Antibody Fv variants against a Clostridium MarR-family transcriptional regulator

The starting design is an antibody Fv modelled against a MarR-family transcriptional regulator from Clostridium, where it sits across a helix and the neighbouring strands.

Target: MNEGELLKSFMKFKGIHRRMCLNEFRKLEISKGQPKILNYLAENNGSIQKDIAQNCNIEPATVTSILATMERVGFVERRPNADDRRILNVYLTEKGKITQLKLQKAMYNIEKKCFKNFSEEEKKLIKSFFERMYNNLNEGDEATNGKTT

Starting design: VH: QVQLQQSGPRLVRPSQTLSLTCAISGDSVSNRRVSWSWIRQSPSRGLEWLGRTYYKDSWKNDYAVSVKSRITVNPDTSRNQFTLQLNSVTPEDTALYYCARRDLFVPPDGGFYFDYWGQGTLVTVSS VL: QSALTQPASVSGSPGQSITISCTGTSSDDVIIDLVNWYQQHPDKAPKVLLYEVSKRPSGVSSRFSGSKSGNTASLTISGLQAEDQADYHCSSLDSDLKVVFGGGTKLTVL

Numbering is sequential along each chain. Antibody residues carry VH or VL, and unprefixed residues belong to the target. Glu94, at the start of the helix, forms salt bridges with VH Arg52 and VH Arg102 and a main-chain hydrogen bond with VH Leu104. CDR-H3 also reaches Asn45, Leu92, Thr93 and Lys97, while VL covers Lys97, Ile98 and Leu101. All structures and mutational effects here come from a prediction model, and none is measured.

1. The design bearing VH Arg102 to Lys and VH Val106 to Leu is predicted to hold the target better than the starting design. Both sit in CDR-H3. The lysine keeps the Glu94 salt bridge, while the leucine keeps its backbone hydrogen bonds and trades contact with Lys97 for Asn45 and Leu92. Its longer reach may help, though the two mutations cannot be separated. This becomes the parent sequence.

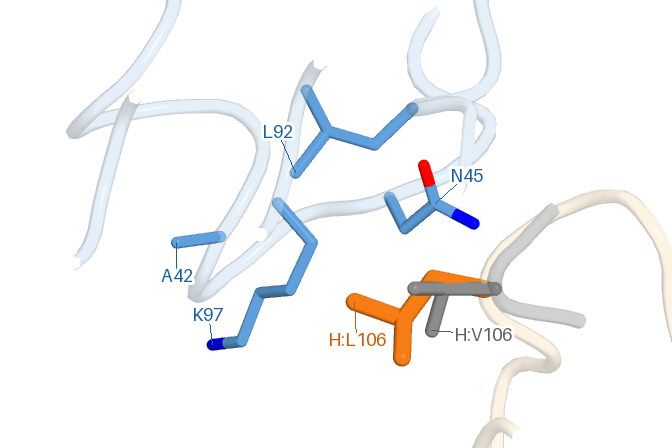
VH Val106 to Leu, with the old side chain gray, the new one orange, and target residues Ala42, Asn45, Leu92 and Lys97 blue. In every panel, a dashed line is a polar contact in that particular model; some don't hold up in repeat predictions, and the text doesn't count them.

2. With VH Arg33 to Tyr and VH Phe112 to Arg, the modelled interface is likely worse than that of the parent sequence. The CDR-H1 tyrosine rests against Arg79. In CDR-H3, arginine replaces a ring spanning Thr93, Glu94 and Lys97, and hydrogen-bonds to the backbone of Leu92 and Thr93. VH Leu106 loses its hold on Leu92, so the new bonds may displace more useful contacts. Neither mutation is kept.

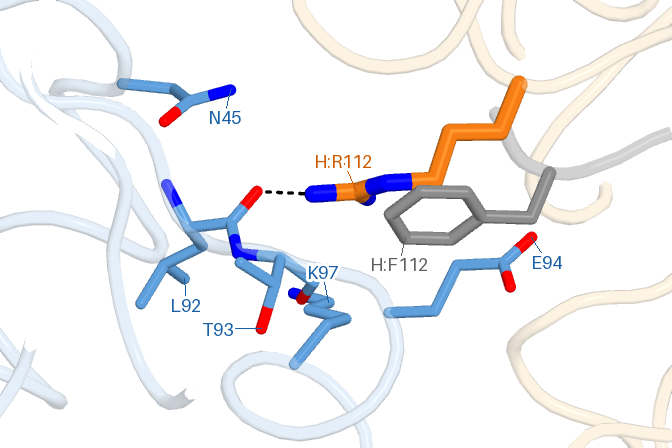
VH Phe112 to Arg beside Leu92, Thr93, Glu94 and Lys97.

3. For VH Leu106 to Ile, VH Phe112 to Asn and VL Leu93 to Tyr, predicted binding strength shrinks. The isoleucine retains only the backbone bond to Asn45, and the small, polar asparagine just grazes Glu94. The CDR-L3 tyrosine keeps Ile98 but loses Glu94. Thinner packing at all three sites probably explains the result, and the parent sequence stands.

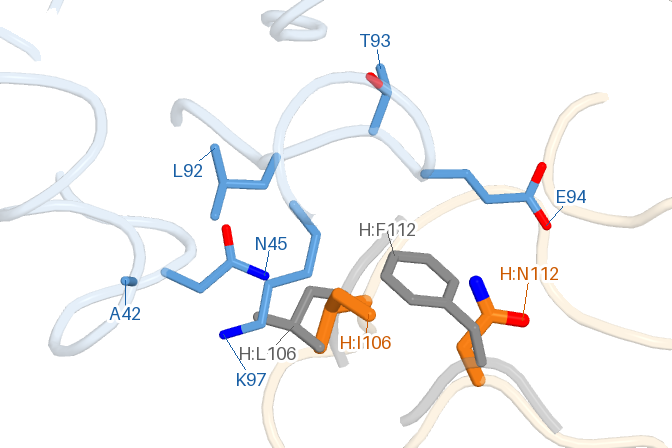
VH Leu106 to Ile and VH Phe112 to Asn near Asn45, Leu92, Glu94 and Lys97.

4. Computed binding after VH Lys102 to His and VH Leu106 to Tyr appears reduced. The tyrosine preserves the leucine's contacts and adds Lys97, whereas histidine, usually neutral, offers Glu94 a hydrogen bond in place of a salt bridge. The lost charge pair is the likelier cost. The design is set aside.

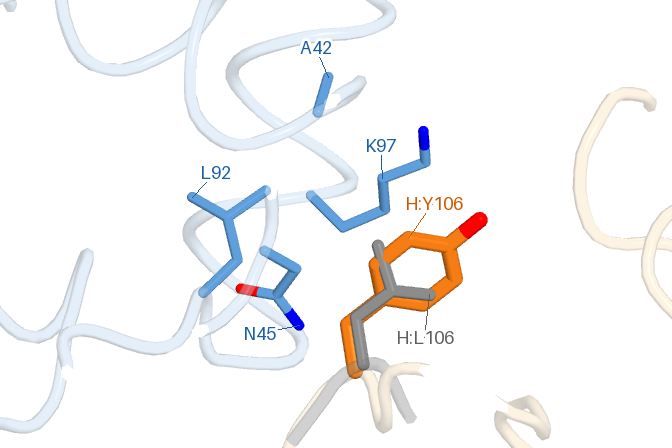
VH Leu106 to Tyr among Ala42, Asn45, Leu92 and Lys97.

5. The design carrying VH Lys102 to Met and VH Leu106 to Ala is expected to bind far worse than the parent sequence. It cannot be placed reliably on the target, so there are no new contacts to read. Methionine cannot form the Glu94 salt bridge, which is a plausible cause, and alanine offers less surface for packing. Both are dropped.

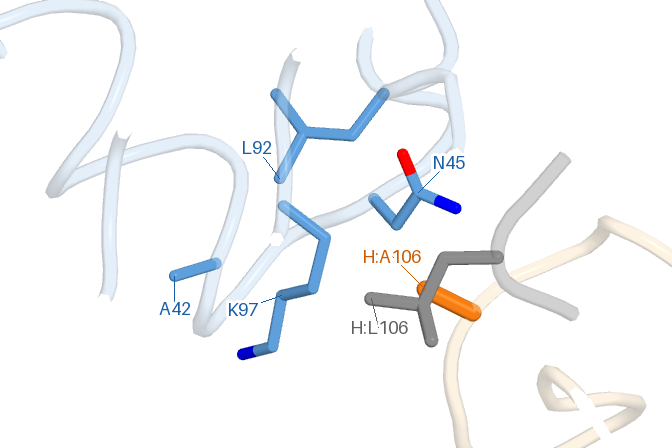
VH Leu106 to Ala, shown with Ala42, Asn45, Leu92 and Lys97.

6. With VH Lys102 to Arg and VH Phe105 to Ser, the predicted interface is likely on a par with that of the parent sequence. Arginine maintains the Glu94 salt bridge. The CDR-H3 serine gives up the ring's packing against Glu77 and Thr93 but hydrogen-bonds to Glu77, perhaps an even exchange. The parent sequence is retained.

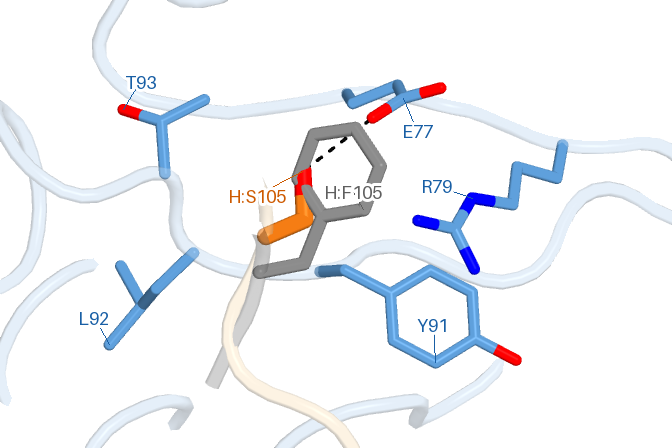
VH Phe105 to Ser facing Glu77, Arg79, Tyr91 and Thr93.

7. For VH Arg33 to His, VH Phe105 to Ser and VL Asp94 to Thr, predicted binding strength grows. Where the arginine only brushed Arg79 and Tyr91, histidine hydrogen-bonds to both Glu77 and Arg79, as does the serine. The CDR-L3 threonine gains a marginal contact with Ile98. The charged strand pair seems to suit neutral hydrogen-bonding partners, though no mutation is isolated. All three enter the parent sequence.

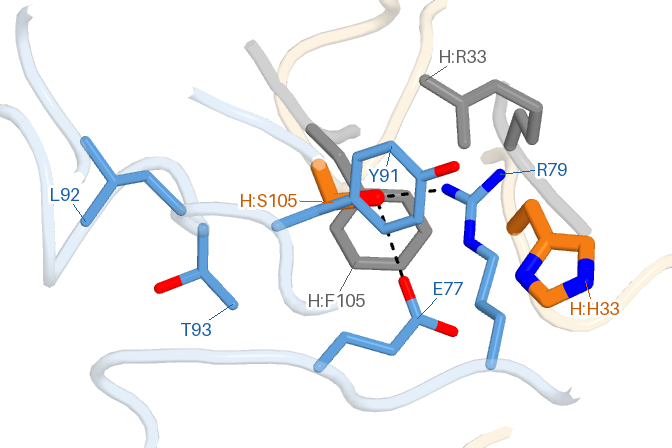
VH Phe105 to Ser and VH Arg33 to His near Glu77, Arg79 and Thr93.

8. Modelled binding after VH Tyr54 to Phe, VH Leu106 to Ala and VH Gly110 to Ser looks unchanged. VH positions 54 and 110 make no lasting contact before or after. The alanine loses packing against Asn45 and the main-chain bond to Leu92, while VH Ser105 gains a backbone bond to Arg79 that may compensate. The leucine seems dispensable here, but the parent sequence stays.

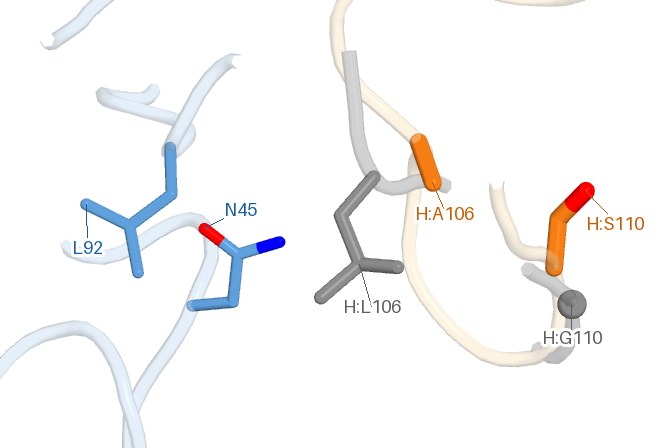
VH Leu106 to Ala and VH Gly110 to Ser, shown with Asn45 and Leu92.

9. The design bearing VH Arg52 to Leu and VH Leu106 to Val is predicted to hold the target far less well than the parent sequence. The CDR-H2 leucine loses the Glu94 salt bridge and finds no replacement. The valine leaves Asn45 and Leu92 for Arg79 and Tyr91, and VH Ser105 releases Glu77. Since valine kept both backbone bonds in the starting design, the missing arginine is the stronger suspect. Neither is kept.

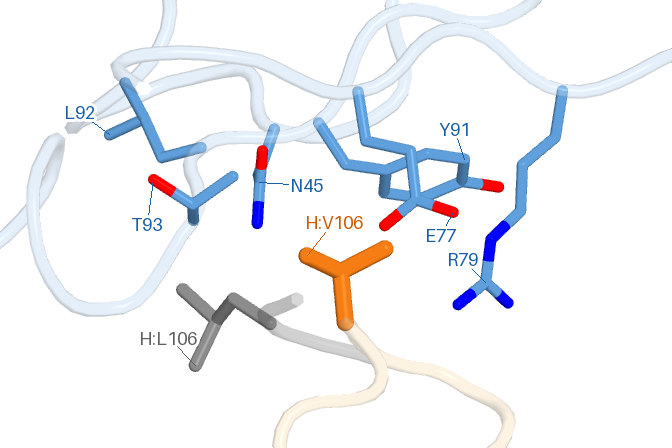
VH Leu106 to Val amid Asn45, Arg79, Tyr91 and Leu92.

10. With VH Arg52 to Ser and VH Pro107 to Ile, the computed interface is likely far worse than that of the parent sequence. The isoleucine meets Tyr91, whereas proline only skimmed Asn45. As in design 9, the Glu94 salt bridge disappears and VL Leu34 comes off Lys97, suggesting that the arginine helps seat the whole Fv. The design is discarded.

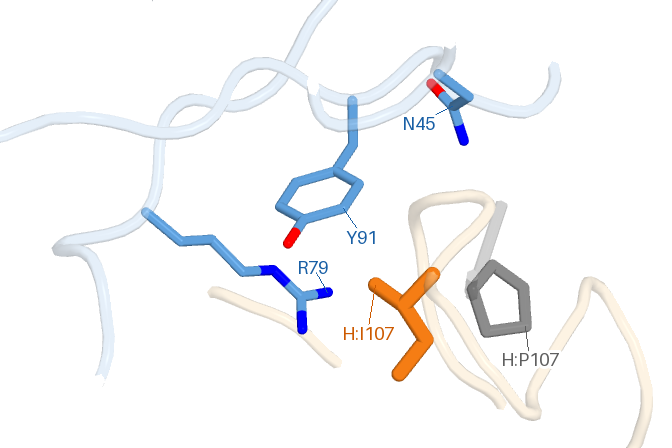
VH Pro107 to Ile near Asn45, Arg79 and Tyr91.

11. For VH His33 to Tyr and VH Pro107 to Thr, predicted binding strength holds about steady. Tyrosine lies against Glu77 and Arg79 without the histidine's hydrogen bonds, and threonine reaches Tyr91. A new salt bridge from VH Asp103 to Arg79 may offset the lost bonds. The parent sequence is unchanged.

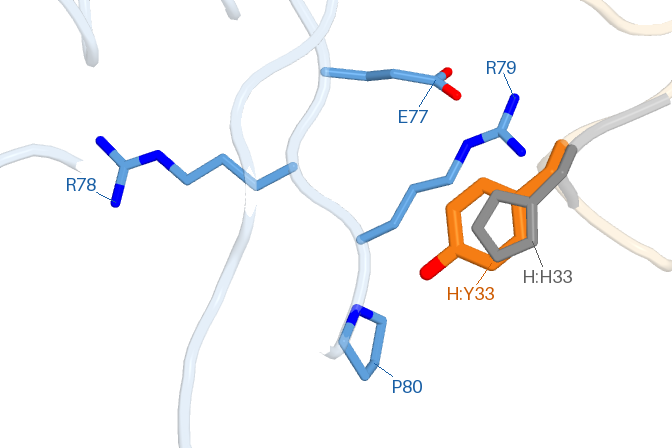
VH His33 to Tyr alongside Glu77, Arg78, Arg79 and Pro80.

12. Predicted binding after VH Phe112 to Met and VL Leu97 to Asp appears reduced. Methionine keeps Glu94 but loses Thr93 and Lys97. The CDR-L3 aspartate exchanges packing against Glu94 and Lys95 for a salt bridge to Lys102. The Fv shifts, and both hydrogen bonds to Glu77 break, so the new charge pair apparently fails to repay the losses. Both mutations are dropped.

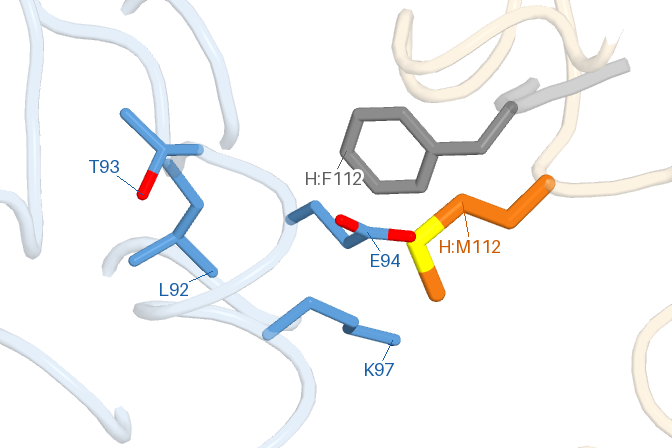
VH Phe112 to Met beside Leu92, Thr93, Glu94 and Lys97.

13. The design carrying VH Asp103 to His and VH Leu106 to Tyr is expected to bind better than the parent sequence. The histidine, like the aspartate, hardly touches Glu94. Tyrosine extends the packing from Asn45 to Tyr91, Leu92 and Lys97, and its backbone bonds to Arg79 and Leu92, although VL Glu52 loses its salt bridge to Lys97. The broad ring may drive the gain, this time with VH Lys102 intact, unlike design 4, but removing the aspartate's charge could also matter. Both join the parent sequence.

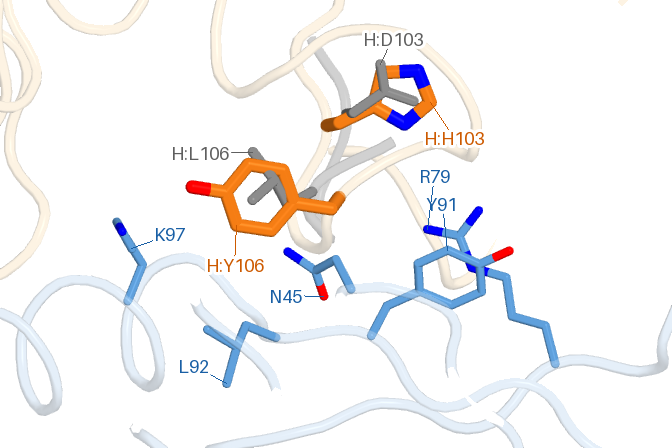
VH Leu106 to Tyr and VH Asp103 to His, shown with Asn45, Arg79, Tyr91, Leu92 and Lys97.

14. With VH Pro107 to Asp and VL Asp33 to Ile, the modelled interface is likely far worse than that of the parent sequence. VH position 107 remains peripheral, and the CDR-L1 isoleucine keeps Leu101, so direct contacts explain little. VH Ser105 and VH Tyr106 both lose their backbone bonds to Arg79, hinting that aspartate rearranges the loop. Proline itself may not be essential, since design 11 tolerates threonine. The parent sequence stands.

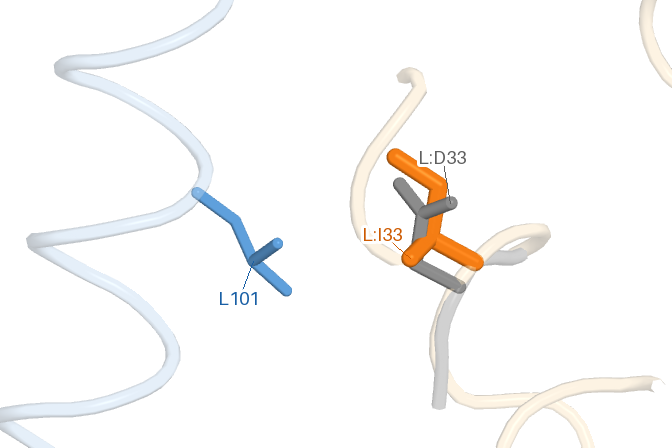
VL Asp33 to Ile next to Leu101.

15. For VH Ser105 to Phe and VH Phe112 to Leu, predicted binding strength falls. The new phenylalanine covers Glu77, Arg79, Tyr91 and Thr93 but forfeits the serine's hydrogen bonds, and VH His33 loses Glu77. Leucine reaches only Glu94, losing Thr93 and Lys97 as methionine did. Either loss could account for the decline, and neither mutation is kept.

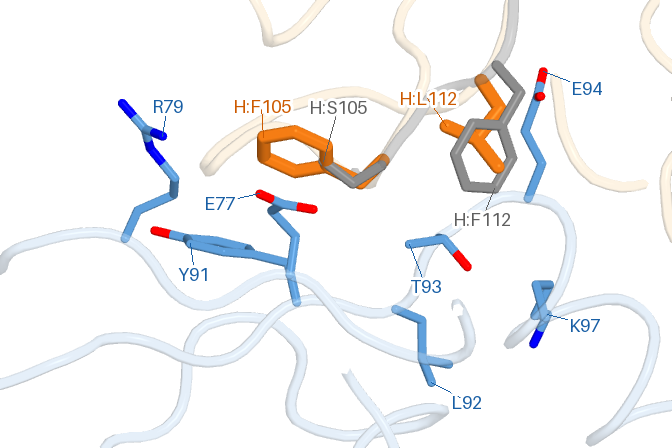
VH Ser105 to Phe and VH Phe112 to Leu near Glu77, Arg79, Thr93, Glu94 and Lys97.

16. Computed binding after VH His33 to Glu, VH Lys56 to Ser and VH Ser105 to Arg appears greatly reduced. Glutamate loses Glu77 and scarcely reaches Arg79, while the CDR-H2 serine gives up a faint contact with Gly74. Arginine loses the hydrogen bonds of VH Ser105 and puts positive charge beside Arg79. Repulsion and a dismantled polar network probably act together. The design is set aside.

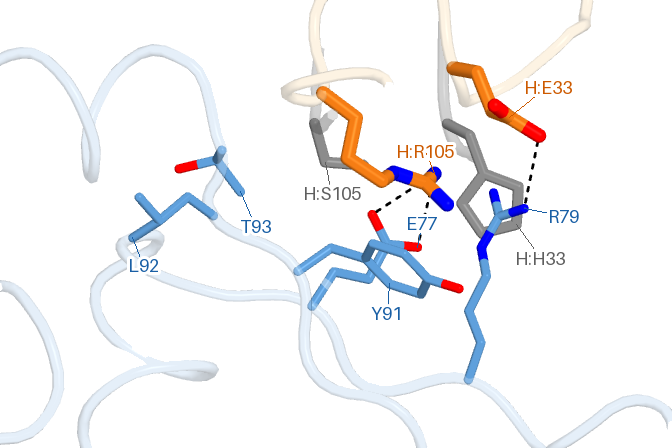
VH Ser105 to Arg and VH His33 to Glu facing Glu77, Arg79 and Tyr91.

Design 13 is the best of the series, with a confidently modelled interface and predicted binding far better than that of the starting design. It carries VH Arg33 to His, VH Arg102 to Lys, VH Asp103 to His, VH Phe105 to Ser, VH Val106 to Tyr and VL Asp94 to Thr.

Final sequence: VH: QVQLQQSGPRLVRPSQTLSLTCAISGDSVSNRHVSWSWIRQSPSRGLEWLGRTYYKDSWKNDYAVSVKSRITVNPDTSRNQFTLQLNSVTPEDTALYYCARKHLSYPPDGGFYFDYWGQGTLVTVSS VL: QSALTQPASVSGSPGQSITISCTGTSSDDVIIDLVNWYQQHPDKAPKVLLYEVSKRPSGVSSRFSGSKSGNTASLTISGLQAEDQADYHCSSLTSDLKVVFGGGTKLTVL

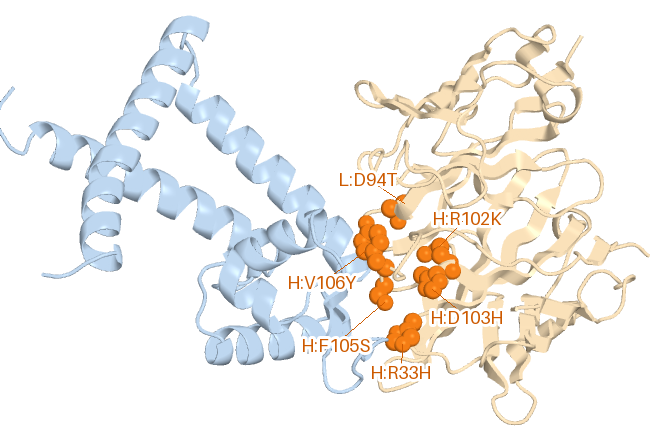
The whole final complex, with the target pale blue, the Fv pale orange, and side chains that differ from the start as orange spheres.

The predictions favor two positive charges around Glu94: arginine at VH 52, and lysine or arginine at VH 102. Every design lacking either salt bridge fares worse, though each also carries another mutation. Opposite Glu77 and Arg79, they favor neutral hydrogen-bonding groups, with histidine at VH 33 and serine at VH 105 the best pairing tried.

For packing, they favor phenylalanine at VH 112, the only residue tried there that lies across Thr93, Glu94 and Lys97. VH 106 is more tolerant and depends on its neighbours, with tyrosine making the widest contact. Main-chain bonds from VH 104 and VH 106 fasten CDR-H3 to Glu94 and Leu92, while VL Leu34, VL Leu93 and VL Leu97 provide nonpolar cover along the helix. On these predictions, the things to avoid are neutralizing either partner of Glu94, removing the ring at VH 112, placing positive charge against Arg79, and pulling the CDR-H3 backbone away from the strands.